# Reading a minibinder interface on TatB, edit by edit

The starting design was a 67-residue, three-helix minibinder against a protein annotated as preprotein translocase subunit TatB, from a Nitrososphaerota archaeon. All structures and binding effects here were predicted by computation, and none was measured in a laboratory.

Target sequence, possibly a single domain: MSKEIEISNEEITELETNSSSIDMEGEVCPYPQIIAREELKKIEPGGIVIIKTDHVMATKAVPQSVIEEISKYGIWKSGAGQYKIVLWKKSK

Starting binder: SDRAFRRLWEALAQAIVRLFRRRMAAEPLGERDARDYLRELIANLPLIASDPEKRRKFIAFAREFLQ

The predicted pose of the binder on its target:
Amino acid sequence: MSKEIEISNEEITELETNSSSIDMEGEVCPYPQIIAREELKKIEPGGIVIIKTDHVMATKAVPQSVIEEISKYGIWKSGAGQYKIVLWKKSK
Amino acid sequence: SDRAFRRLWEALAQAIVRLFRRRMAAEPLGERDARDYLRELIANLPLIASDPEKRRKFIAFAREFLQ
């Protein structure tokens, strides 16, 4: 069961204060998914990975490719074709 | 060599799409999103195949994903 939430401008600002986003603008599928998987392996349980993309399909494909490793995910939309995918790694 | 690699790559891409489609089969993000993903993956083949680092990462990802 996927748990997609919509991320507000205030929320994304707060999330990025404590974590930086990985810039995947201009990257073609499946490379945002590849990088997301790599980053999730590096971080502690309960940590957050944020992926910046200009490709709307990545907002669907990235969470689904790692759905077993995350507890939830959020999508922030700029309204100008930019997106940030927030992935919460499962706790132990 | 190039023909054999391309055939293997296409088989791996199709397997990835089938697994992705199964995960997305819960409505409403089912087969349309899987088809659009496959279309994009196929369109990206020349870039992926022509860049050794992208090719290496793709093959590693596909092997892991297909397990």

Binder helix 2 lay along the target loop from Glu27 to Pro30 and its surroundings, making contact through Asp33, Tyr37, Glu40, Leu41, Asn44 and Ile48. Helix 3 added packing from Phe58 and Phe61, and salt bridges from Lys54, Lys57 and Glu64. From helix 1, Phe20 rested on target Ala61 and Gln64.

Each round edited the baseline, meaning the best binder so far, and was compared with it.

## Round 1: F20D/E40A

F20D/E40A was strongly disfavored by the calculation. Binder Phe20 had covered target Ala61 and Gln64, while Glu40 had hydrogen-bonded to target His55. The variant could not be placed reliably. Putting a charge on a packing surface and removing a hydrogen bond could each be costly, and the pair did not separate them.

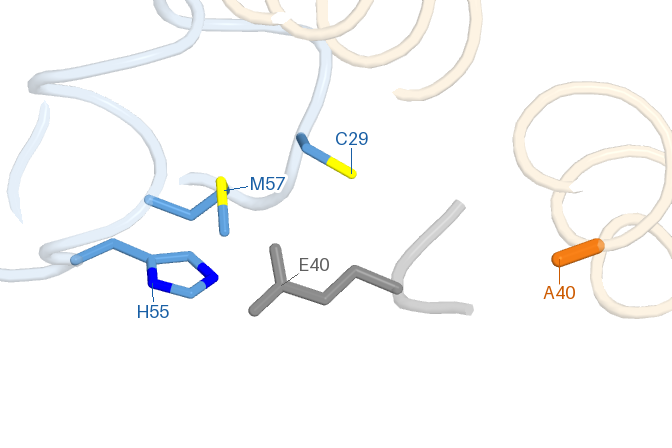
E40A laid onto the earlier design's pose, with the old side chain gray, the new one orange, and target Cys29, His55 and Met57 blue. Throughout, dashed lines are the polar contacts of just the one model drawn; the text follows the consensus of the predictions, so the two can differ.

## Round 2: N44L

N44L gave a far poorer predicted binder. Binder Asn44, on helix 2, had touched target Val28 and hydrogen-bonded to the backbone of Cys29. Leucine is similar in size but its side chain cannot make that bond, a likely explanation, although no dependable model of the complex emerged.

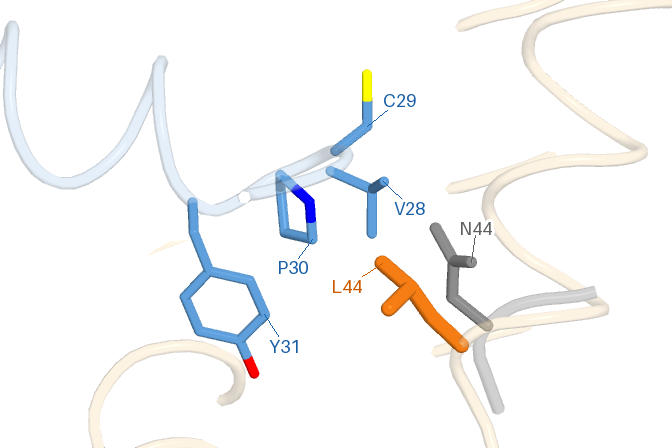
N44L beside target Val28, Cys29, Pro30 and Tyr31.

## Round 3: I48L

I48L was predicted to be severely damaging. Binder Ile48, on helix 2, had leaned against target Tyr31, and the variant's placement was uncertain. Leucine differs only in its branching, so shape may matter here, but the contacts did not explain so large an effect.

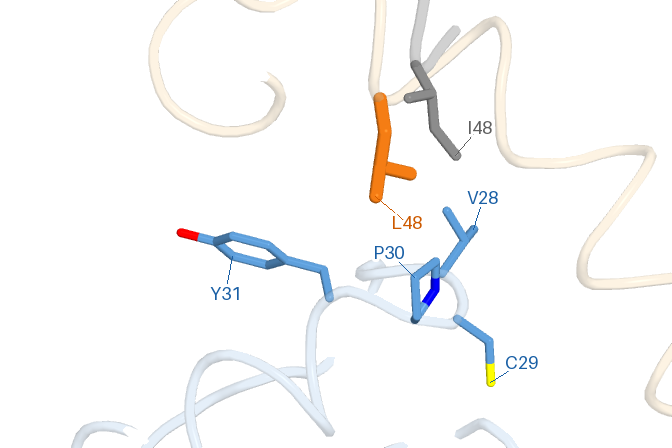
I48L with target Val28, Cys29, Pro30 and Tyr31.

## Round 4: E40I

The calculation heavily disfavored E40I. Binder Glu40 had both packed against and hydrogen-bonded to target His55, whereas the isoleucine variant had no trustworthy pose. This edit isolated position 40, and suggested that a branched hydrocarbon cannot stand in for glutamate's long, polar side chain.

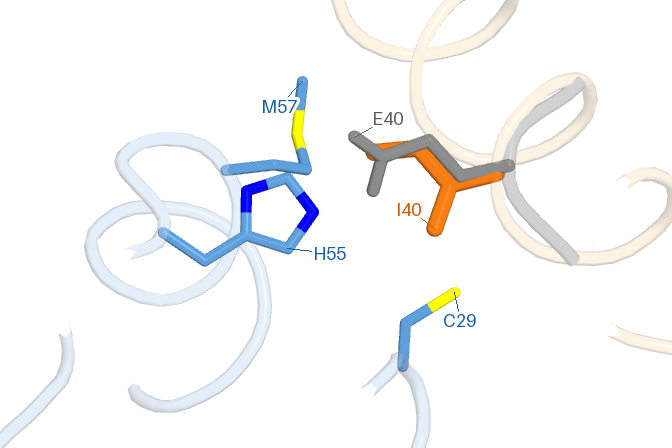
E40I superimposed on the earlier pose, near target Cys29, His55 and Met57.

## Round 5: F20Y/E40D

F20Y/E40D was a poorer predicted binder. Tyrosine added a hydroxyl to the ring that had faced target Ala61 and Gln64, and aspartate shortened the acid that had reached target His55. Either conservative edit might have spoiled the fit, but the model was too uncertain to show how.

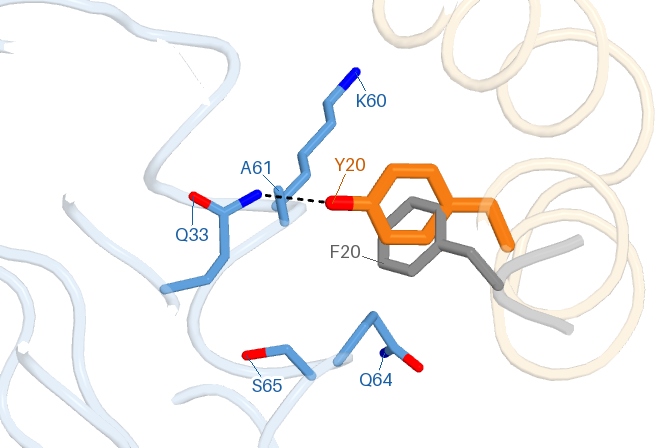
F20Y among target Gln33, Lys60, Ala61, Gln64 and Ser65.

## Round 6: I48K/F58H

Together, I48K/F58H were predicted to do major damage. Binder Ile48 had contacted target Tyr31, and binder Phe58, on helix 3, had sat against target Pro30. No reliable arrangement was found for the variant. Both edits brought polarity to a largely hydrophobic patch, which plausibly weakened its packing.

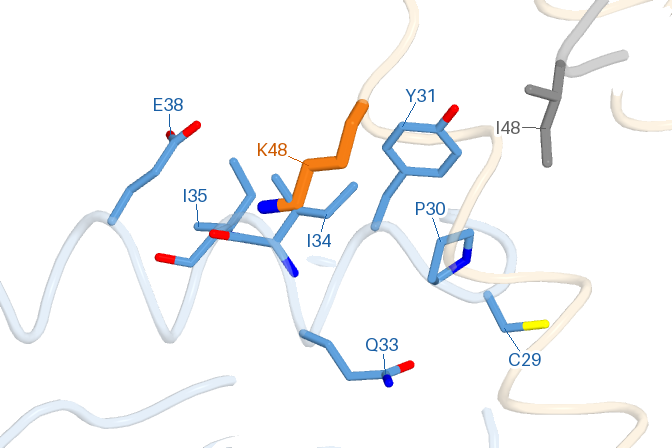
I48K laid onto the earlier pose, with target residues including Pro30, Tyr31 and Ile34.

## Round 7: E40L/E64Y

E40L/E64Y made a much poorer predicted binder. It removed the carboxylates through which binder Glu40 had bonded to target His55 and binder Glu64 had paired with target Arg37 and Lys41. The new contacts could not be assigned. Given round 4, losing Glu40 may have been enough, leaving the cost of E64Y unknown.

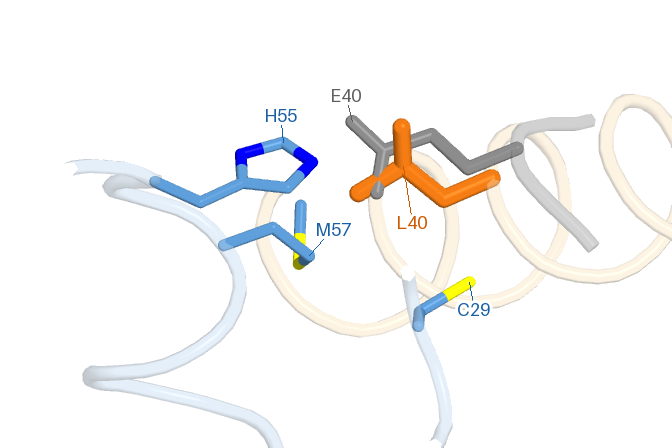
E40L overlaid on the earlier pose, beside target Cys29, His55 and Met57.

## Round 8: R23N/I48F

R23N/I48F was favored by the calculation and became the baseline. On helix 1, Arg23 had only grazed target Gln64, Ile67 and Glu68, whereas the shorter Asn23 hydrogen-bonded to Gln64. Binder Phe48 kept the contact with target Tyr31 and spread onto Cys29 and Pro30, probably because a broad ring suits that surface.

Elsewhere, binder Trp9 met target Pro30, binder Glu40 bonded to the target's Cys29 backbone, and binder Lys57 settled against target Tyr31, which lost its backbone hydrogen bond with binder Lys54. Neither edit was tested alone, so the credit belongs to the pair.

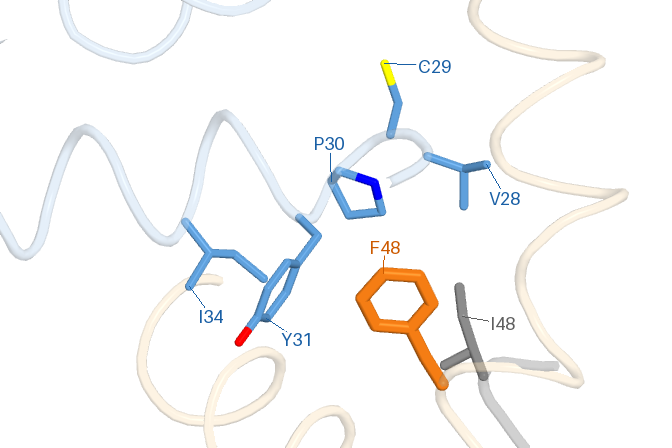
I48F with target Val28, Cys29, Pro30, Tyr31 and Ile34.

## Round 9: L19S/E40D

The calculation disfavored L19S/E40D. Binder position 19 only brushed target Gln64, as leucine or serine. Asp40, however, lost Glu40's hydrogen bonds to target Cys29 and His55 and hardly reached either. Binder Asn23 also lost its bond to target Gln64, and binder Asp33 shifted its packing from target Lys60 to Met57. The likeliest reading is that position 40 needs length as well as polarity, though Ser19 may have contributed.

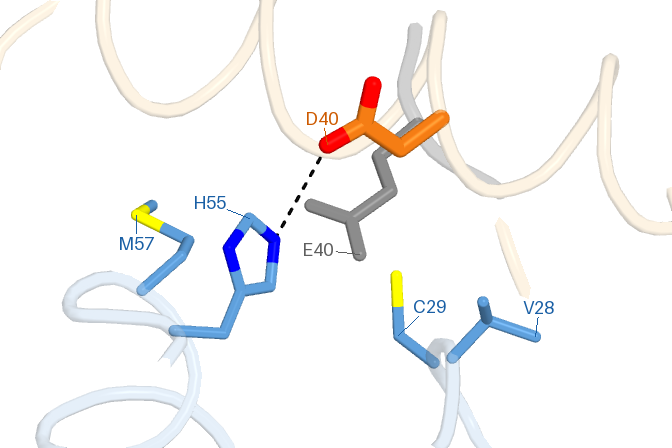
E40D near target Val28, Cys29, His55 and Met57.

## Round 10: I16M

I16M was predicted to be highly advantageous and was carried forward. Binder Ile16, on helix 1, had made no consistent target contact, while Met16 packed against target Pro30 and Gln33. Methionine is longer, unbranched and flexible, so it apparently reached a surface that isoleucine could not. Here the gain belonged to a single edit.

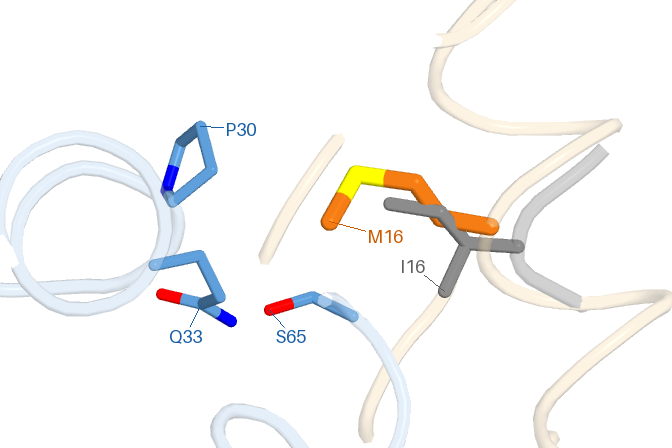
I16M with target Pro30, Gln33 and Ser65.

## Round 11: N23I/F58R

N23I/F58R produced a far poorer predicted binder. Isoleucine removed the amide that had bonded to target Gln64, and arginine put a charge where binder Phe58 had lain against target Pro30 and Ile34. Burying that charge could be expensive, but without a credible pose or separate edits the cause stayed open.

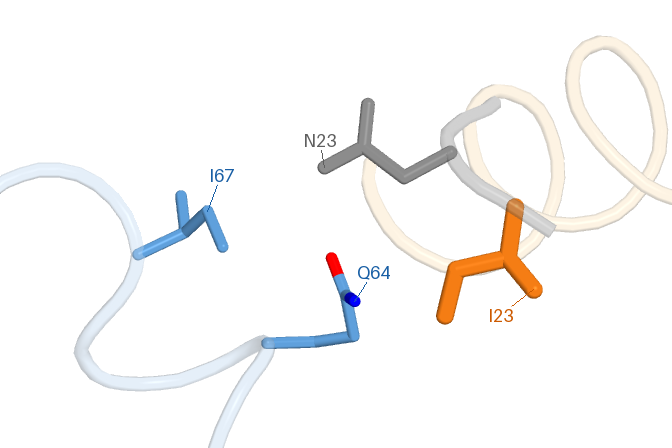
N23I laid onto the earlier pose, next to target Gln64 and Ile67.

## Round 12: L19Y/F61W

L19Y/F61W was strongly disfavored by the calculation. Locally, both residues gained contacts: binder Tyr19 bonded to the target's Gln64 backbone, and Trp61 added target Pro30 to the Gln33, Ile34 and Arg37 that Phe61 had covered. However, binder Met16 lost its packing on target Pro30 and Gln33, and binder Asn23 lost its bond to target Gln64. The larger rings may have crowded out more useful neighbors.

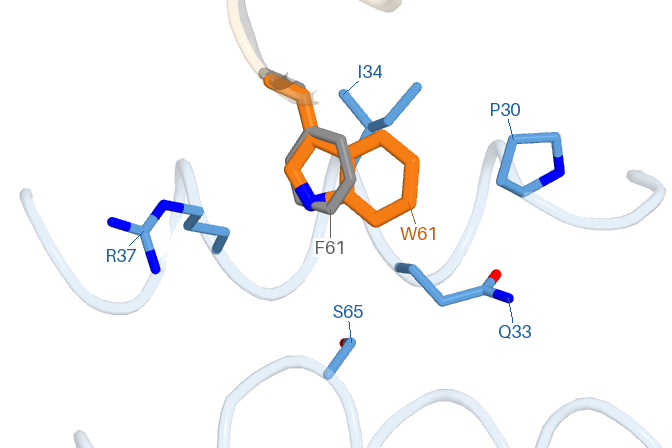
F61W among target Pro30, Gln33, Ile34, Arg37 and Ser65.

## Round 13: F20N/E40L

The predicted damage from F20N/E40L was large. Binder Phe20 had spanned target Met57, Lys60, Ala61 and Gln64, but Asn20 kept only Gln64. Binder Leu40 made no lasting contact, giving up the bonds to target Cys29 and His55. Binder Asp33 also lost its packing and salt bridge with target Lys60, and binder Leu41 left target Pro30, suggesting that the loosening spread along helix 2.

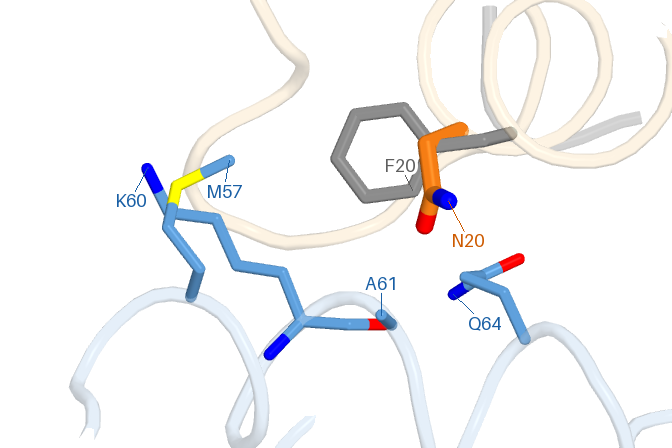
F20N facing target Met57, Lys60, Ala61 and Gln64.

## Round 14: N44V

N44V was a poorer predicted binder. Valine still touched target Val28 but lost the hydrogen bond to the Cys29 backbone. Binder Phe48 also slipped off target Cys29, and binder Met16 moved from target Pro30 and Gln33 to Ala61 and Ser65, while binder Tyr37 gained packing on Gln33. Together with N44L, this suggested that hydrophobic contact cannot replace Asn44's hydrogen bond.

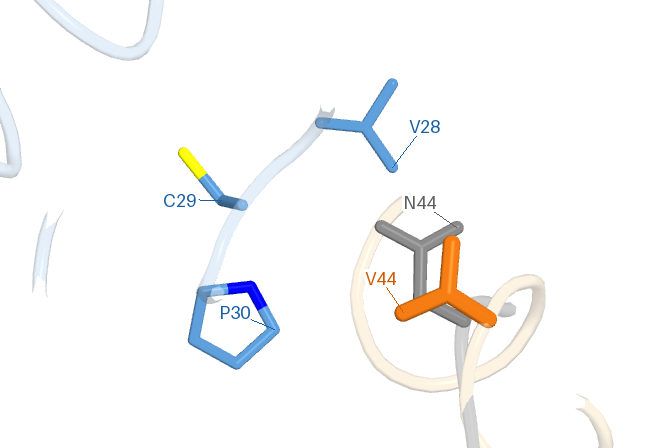
N44V beside target Val28, Cys29 and Pro30.

## Round 15: L19K/F58V

L19K/F58V was a better predicted binder and became the baseline. Binder Leu19 had only skimmed target Gln64 and Ile67. Lys19 formed a salt bridge with target Glu68 and bonded to the Ser65 backbone, despite lying near the target's positive Arg37. Binder Val58 gave up Phe58's packing on target Pro30 and scarcely reached Ile34.

Binder Met24 and Phe48 gained contact with target Gln64 and Val28, respectively, while binder Lys57 lost packing on target Ile35 and Glu38, and binder Phe65 left target Ser65. The lysine's polar contacts may have outweighed the losses, although neither edit was isolated.

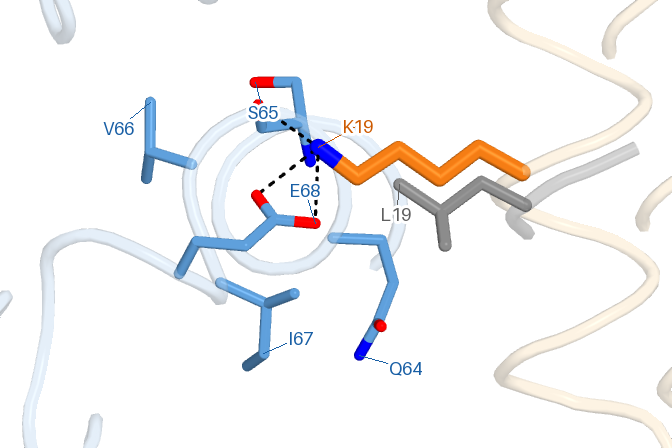
L19K with target Gln64, Ser65, Val66, Ile67 and Glu68.

## Round 16: L47E/E64D

L47E/E64D was predicted to be tolerated, with essentially no change, so the baseline stayed. Binder Leu47 had made only glancing contact with target Val28, and Glu47 sat near the like-charged target Glu27. Binder Asp64 preserved the salt bridges to target Arg37 and Lys41, perhaps because those flexible partners could accommodate a shorter acid.

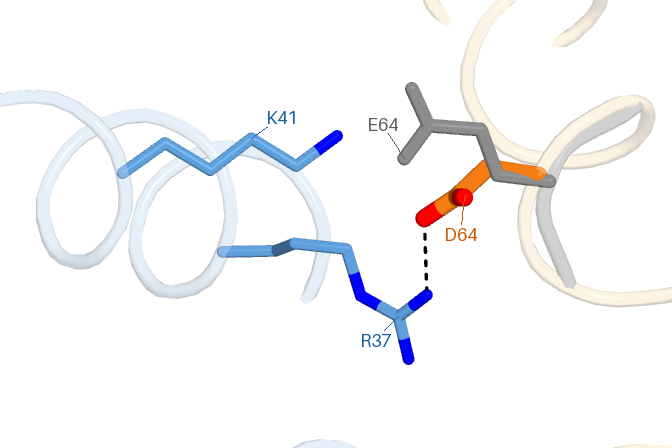
E64D with target Arg37 and Lys41.

## The best design and what the target wants

The best design carried I16M/L19K/R23N/I48F/F58V. It was a far better predicted binder than the start, with a confidently modelled interface.

Final binder: SDRAFRRLWEALAQAMVRKFRRNMAAEPLGERDARDYLRELIANLPLFASDPEKRRKVIAFAREFLQ

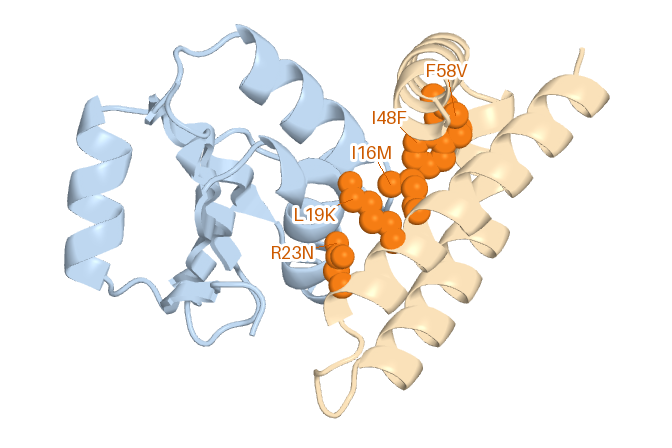
The whole final complex, with the target pale blue, the binder pale orange and side chains that differ from the start as orange spheres.

The predictions favor hydrophobic cover around target Pro30 and Tyr31, supplied by a long, flexible Met16, an aromatic Phe48, and Trp9 and Leu41. Binder Phe20, Tyr37 and Phe61 extend the packing onto the neighboring target helices. Within that surface, the predictions favor precise polar contacts: binder Glu40 and Asn44 to the target's Cys29 backbone, and Glu40 to target His55.

Around the edge, the favored design pairs binder Lys19, Lys54 and Lys57 with target Glu68, Glu27 and Glu38, respectively. It also sets binder Asn23 against target Gln64, and an acid at binder position 64 against target Arg37 and Lys41.

The calculations argue most directly against hydrophobic replacements at binder positions 40 and 44, and against leucine at 48. Paired edits add less certain warnings against shortening Glu40, making position 20 polar, placing polar or charged groups at 48 or 58, and enlarging positions 19 and 61 together.